Mutations in a minibinder designed against a HepT-like domain-containing protein from Saganbacteria

Target sequence: MAKFEGLIIDIDLELQNLDRLTMELGQTTQEIKEIPDYTQIRAIGSILHDFYTGLEKIFERIALTIDGGVPEGDDWHIQLLRRMLANIPDRRPALFTKNVGESLGEYLSFRHLFRNIYGFELKWERMSPLVEKFPSVFKEVESQLMKFINFISEIQN

Starting binder sequence: RRRRRRRFREFEERWDELWEQHDDFFKRFYDDDDDDDDDLDEFFDFLSEFWKEIDEFRRDFDEFLKQ

Predicted complex (target, then binder):
Amino acid sequence: MAKFEGLIIDIDLELQNLDRLTMELGQTTQEIKEIPDYTQIRAIGSILHDFYTGLEKIFERIALTIDGGVPEGDDWHIQLLRRMLANIPDRRPALFTKNVGESLGEYLSFRHLFRNIYGFELKWERMSPLVEKFPSVFKEVESQLMKFINFISEIQN
Amino acid sequence: RRRRRRRFREFEERWDELWEQHDDFFKRFYDDDDDDDDDLDEFFDFLSEFWKEIDEFRRDFDEFLKQ
């Protein structure tokens, strides 16, 4: 059995979850005529939150399996993303290009704001740029993760 | 009561300023097409600092709510 078989299976399963989130976001946004109602805003916020959370689980698994551990500190979420843009000599290439990494940084910071929003209103104008860009960002993320899976599949043998 | 409402409005203003800072930062990255490798370190340094500002806001607001 190959060294990274469990990691590859976990990435594939999480990609399926992200595909379902992407379809859900698309269906929800198609229902918006001009401005979403607050039920739609909450649903979209939750979908954006879950998107990055699922993607981060992939990053954590890669860090634990290949990199030697997850970053430490109060900003470890940001350092984890930063590390996914780095080539780690003798271990693995970067997962994402600079532009994809910067796009993902916006979704990460939104999730942090979202998690800390209690007592304040979530406003559509803060979310709409993320929603507009999401199909192209996810397409790039999926493509680059598939390339990474091919890499680790070839080296594990 | 009046004092508490005034303090709450101040937190609302800080929250709006955090969102504005977030939006302004990422708007620059989408409109600026001449950037190269040095921007990535600056990008993540900003994210780390912004993350800390959100955490400080949350602590201050949670402290306010206990009063």

All structures and binding outcomes described here are predictions, with no experimental measurement behind them.

1. The first mutant combined F26R, in binder helix 1, with D35Q and D37K in the binder's loop. F26 had packed on target G105 and E106, while both aspartates only grazed target K98. The combination was predicted to be harmless, and the parent sequence was retained. R26 formed a salt bridge with E106 and reached target P129, perhaps compensating for the lost ring. Neither new loop residue held a contact.

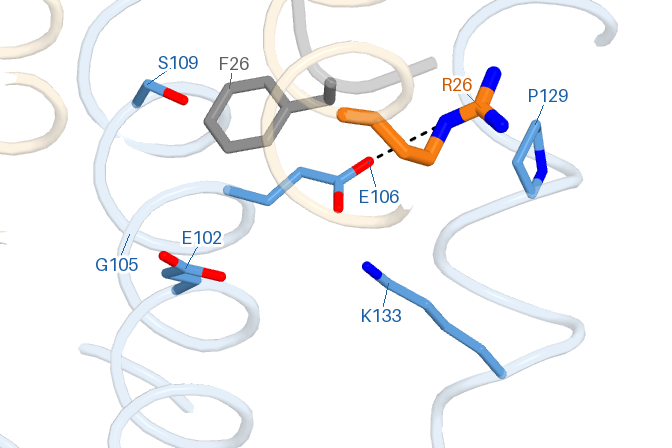
F26R near target G105, E106 and P129, with the old side chain in gray, the new one in orange and target residues in blue. Dashes in these pictures mark polar contacts in a single prediction; the description keeps to bonds found in a majority of the models.

2. D36G removed a side chain from the binder's loop, where D36 had brushed target K98. Predicted binding was essentially unchanged, and the mutation was not kept. G36 hydrogen-bonded to K98 through its backbone, an interaction that needs no side chain.

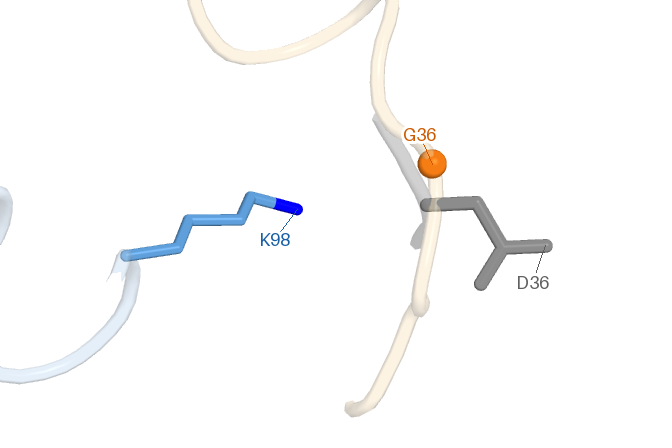
D36G beside target K98.

3. F26L placed a smaller hydrophobic residue where the binder's ring had rested on target G105 and E106. The change was computed to be neutral, so the parent sequence stood. L26 still packed on E106, though not on G105. Together with mutant 1, this suggested that the position did not require an aromatic ring.

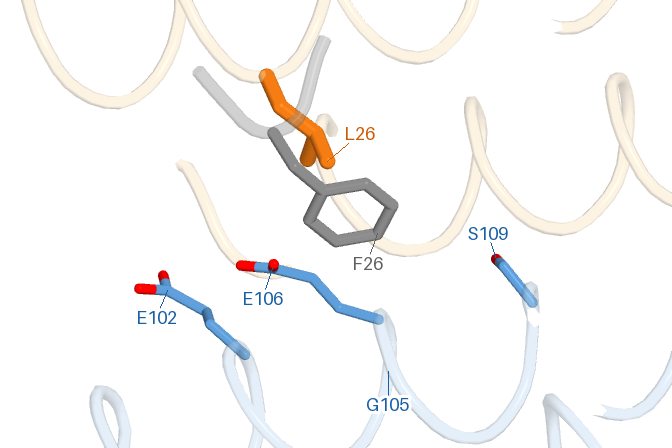
F26L with target E102, G105, E106 and S109.

4. F8S altered the early part of binder helix 1, where F8 had packed on F120 in a target loop. Neither a gain nor a loss was predicted, and F8 stayed. The serine made no lasting contact. Binder E12, W15, F57 and F61 also surrounded F120, which may have made this ring dispensable.

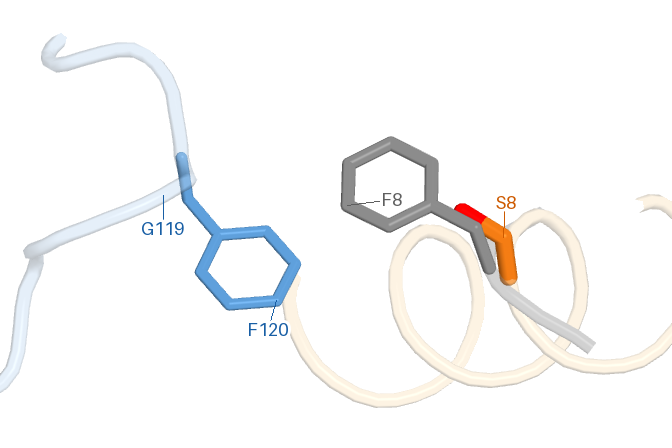
F8S beside target G119 and F120.

5. W51K replaced a tryptophan in binder helix 2 that had packed on target H77, I78, L108 and H112 and hydrogen-bonded to the backbone of D74. The mutation was predicted to be harmless but was not adopted. K51 preserved the hydrogen bond and lay against target D75, I78 and H112. Its long aliphatic stem and terminal amine probably took over part of the indole's two roles.

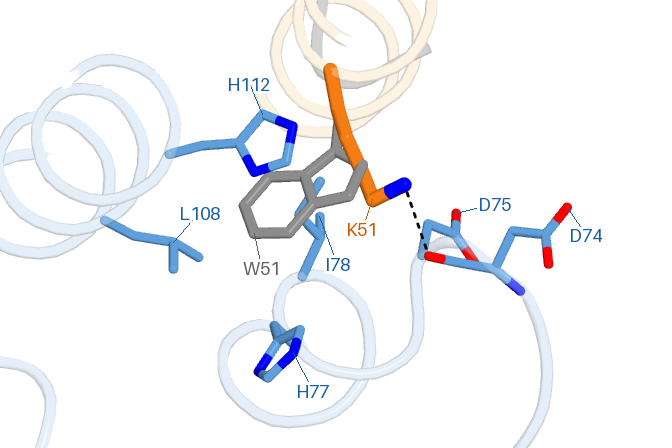
W51K among target D74, D75, H77, I78, L108 and H112.

6. Y30P, at the end of binder helix 1, was combined with D45Q and F50Y in helix 2. Y30 had hydrogen-bonded to target E106 and packed on it and K133, D45 had formed a salt bridge with target R82, and F50 had packed on target L113. The mutant was expected to bind about as well as the parent sequence, which was kept. P30 only skimmed K133, Q45 lost the salt bridge, and Y50 touched target S109 as well as L113. The lost polar contacts were apparently minor, or were offset by new ones.

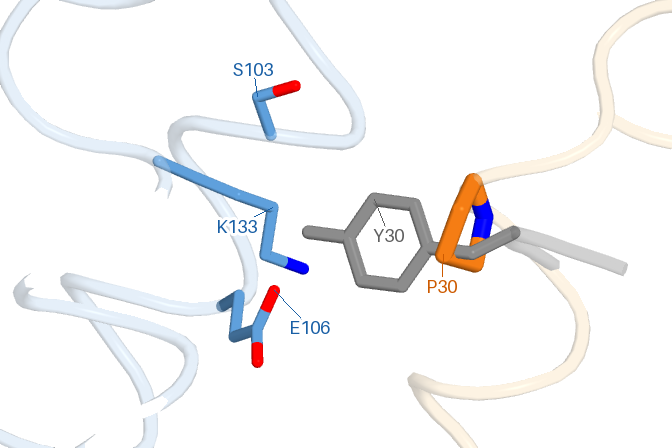
Y30P with target S103, E106 and K133.

7. I54L, D55S and F61N all fell in binder helix 2. I54 had packed on target H112, L113 and N116, D55 had hydrogen-bonded to H112, and F61 had packed on target F120. The result was a large predicted loss, and the mutant was discarded. S55 kept the hydrogen bond, but L54 lost N116 and N61 made no stable contact. Binder E12 and W15 also lost F120. Disrupted packing around that ring was a plausible cause, although no mutation was tested alone.

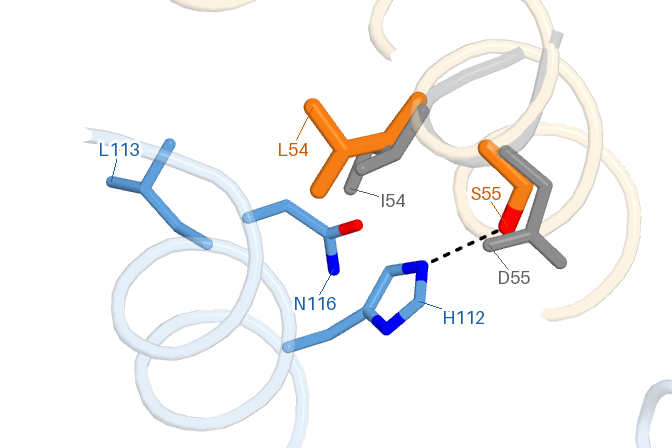
I54L and D55S with target H112, L113 and N116.

8. D36E in the binder's loop accompanied F57K and F61V in helix 2. D36 had lightly touched target K98, and both phenylalanines had packed on target F120. This mutant was expected to be a much weaker binder and was set aside. E36 gained a backbone hydrogen bond to K98, but neither K57 nor V61 engaged the target, and binder E12 and W15 again lost F120. The resemblance to mutant 7 suggested that F120 needed large hydrophobic partners from helix 2, without separating the roles of positions 57 and 61.

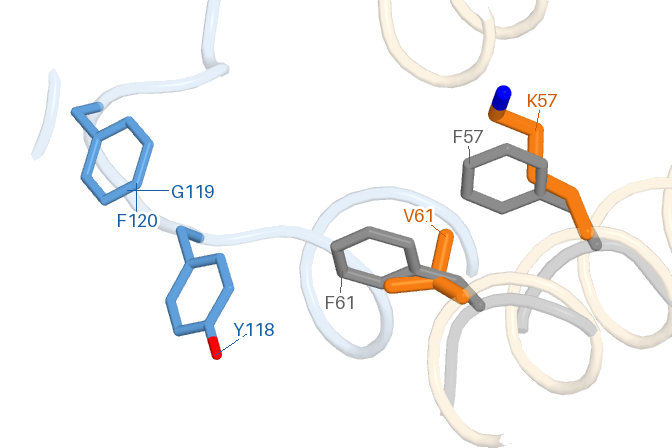
F57K and F61V near target Y118, G119 and F120.

9. F43N introduced a small polar residue into binder helix 2, where F43 had packed on target E102 and G105. Computed binding hardly moved, and the parent sequence remained. N43 hydrogen-bonded to E102, so a polar interaction may have made up for the lost packing on this partly charged surface.

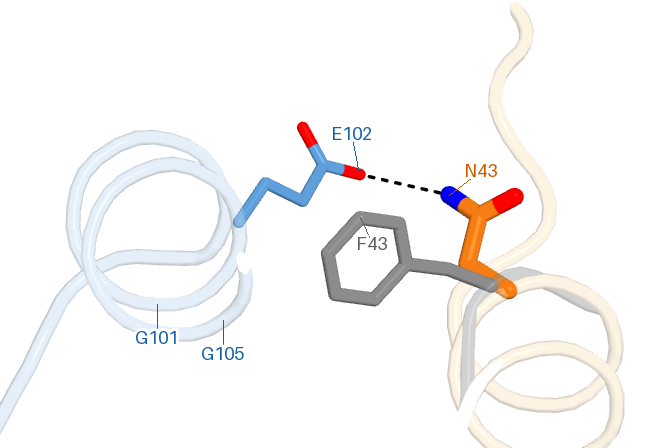
F43N with target G101, E102 and G105.

10. L47K put a charge in binder helix 2 at a leucine that had packed on target I78 and G105. It was computed to be unfavorable and was rejected. K47 retained that packing and added a salt bridge with target E106 and a hydrogen bond to S109. However, binder H22 lost its hold on S109, and W19 lost target F110. Competition for S109 and the cost of burying a charge may have outweighed the new bonds.

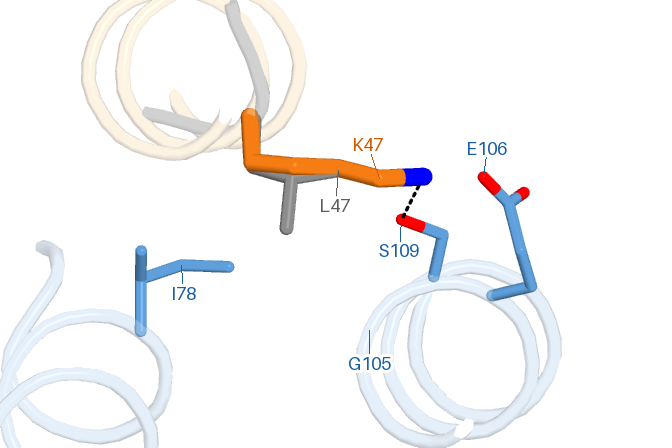
L47K among target I78, G105, E106 and S109.

11. D23L replaced an aspartate in binder helix 1 that had formed a salt bridge with target R126. The mutation was predicted to be helpful, and this mutant became the parent sequence. L23 packed on R126, which now paired with binder D16, while binder H22 gained packing on target E106 and F110. The likely benefit was that leucine covered the arginine's aliphatic portion while its charge still found a partner.

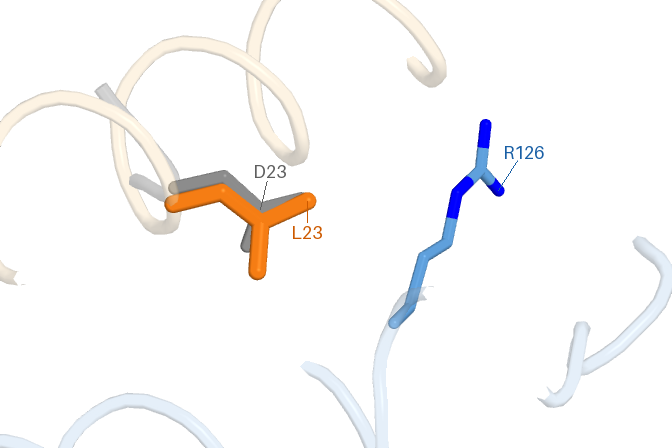
D23L beside target R126.

12. Y30F, F43L and W51F were added to the binder carrying D23L. In that parent sequence, Y30 had packed on target K133 and F43 on target E102 and G105. W51 had contacted target H77, I78, L108 and H112 and hydrogen-bonded to the D74 backbone. The mutant was expected to be a stronger binder, and all three mutations were carried forward. F30 settled on target E102, S103 and E106, and L43 kept the contacts of F43. F51 gave up D74 and H77 but reached target S109, as did binder L47. A closer nonpolar fit along this target helix may explain the predicted gain, which could not be assigned to one mutation.

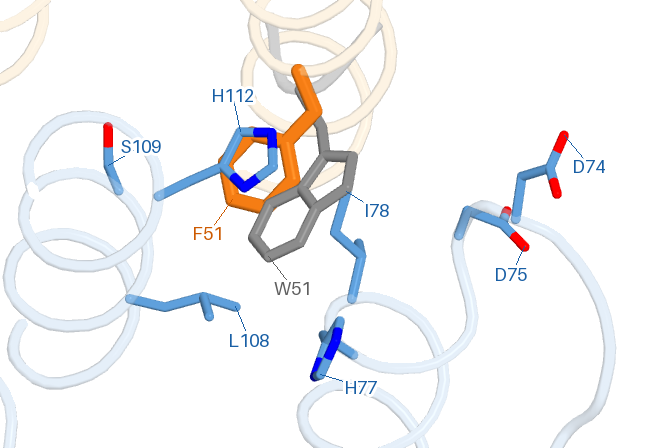
W51F among target D74, D75, H77, I78, L108, S109 and H112.

13. F8Y, D36G and S48E spanned both binder helices and the loop. F8 had packed on target F120, the D36 backbone had hydrogen-bonded to target K98, and S48 had grazed target I78. Their combined effect was computed to be neutral, and none was kept. Y8 hydrogen-bonded to the backbone of target G119, and G36 made only a glancing contact with K98. E48 packed on I78 and bonded to target Q79 and R82, but it approached the like-charged target D75, and binder D41 lost its salt bridge with R82. These changes may have cancelled out.

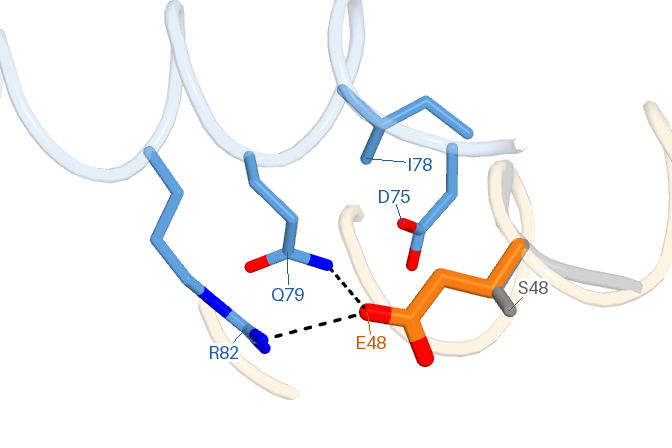
S48E with target D75, I78, Q79 and R82.

14. D31A changed a residue at the end of binder helix 1 that had no persistent contact with the target. It was predicted to be harmless and was not carried forward. A31 likewise stayed clear of the target, consistent with a position outside the interface.

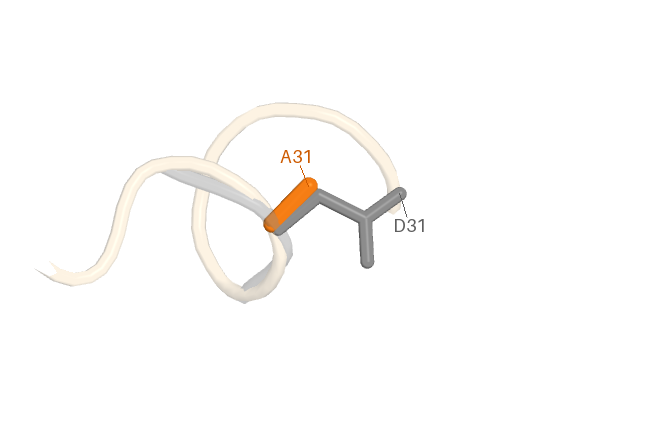
D31A, with no target residue close enough to be drawn.

15. H22D replaced a histidine in binder helix 1 that had hydrogen-bonded to target S109 and packed on S109, F110 and L113. No appreciable change in binding was predicted, and H22 was retained. D22 kept the hydrogen bond and the L113 contact and formed a salt bridge with target R126, while binder D16 switched from R126 to target K123. The mutation appeared to rearrange charge pairs with little net benefit.

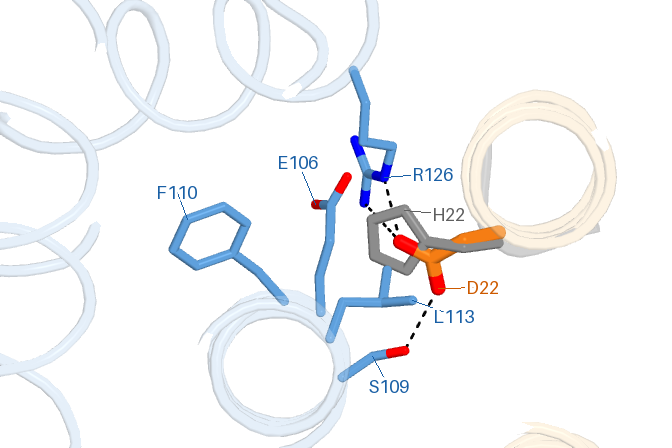
H22D with target E106, S109, F110, L113 and R126.

16. F29D in binder helix 1 was combined with R58Q and F61M in helix 2. F29 had packed on target E102 and F61 on target F120, while R58 had packed on target N116 and hydrogen-bonded to the backbone of N116 and Y118. The combination was predicted to be harmful, leaving the parent sequence in place. D29 lost contact, Q58 barely reached N116, and binder F30 lost target E106, although M61 packed on both Y118 and F120. The missing hydrogen bonds or an added negative charge near E102 could have been responsible, but these effects were not separated.

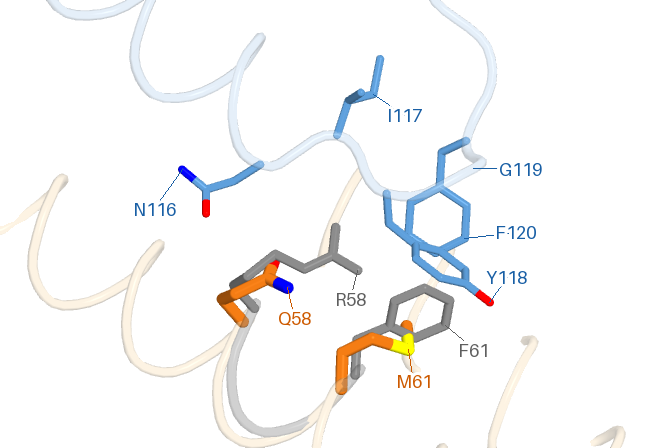
R58Q and F61M with target N116, I117, Y118, G119 and F120.

The best design was mutant 12, carrying D23L, Y30F, F43L and W51F. It had a confidently modelled interface and was expected to be a much stronger binder than the starting design.

Final binder sequence: RRRRRRRFREFEERWDELWEQHLDFFKRFFDDDDDDDDDLDELFDFLSEFFKEIDEFRRDFDEFLKQ

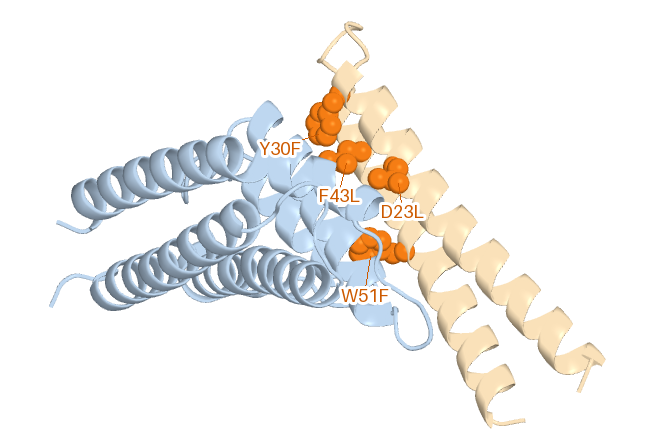
The final complex, with the target in pale blue, the binder in pale orange and side chains that differ from the start as orange spheres.

Overall, the predictions favored a largely hydrophobic binder face spanning the target's helices and its F120 loop. Around F120, they favored keeping large nonpolar residues at binder positions 57 and 61, together with I54 and R58 against neighboring target N116, although this evidence came from combined mutations. Binder F8 was dispensable. Along the target helix from E102 to L113, they favored leucine at binder position 47 and the combination of F30, L43 and F51, although positions 26, 43 and 51 also tolerated polar or charged residues. At target R126, leucine at binder position 23 was preferred to aspartate, with D16 supplying the salt bridge. Binder W15 and W19 on target L113, and L40 and F44 on target L85, also carried the modelled interface but were never varied.

Binder position 31 and the tested loop positions appeared permissive, and new salt bridges were no guarantee of a predicted gain. The predictions argued against lysine at position 47, against combining F29D with R58Q and F61M, and most strongly against changes that stripped helix 2 of its packing on target F120.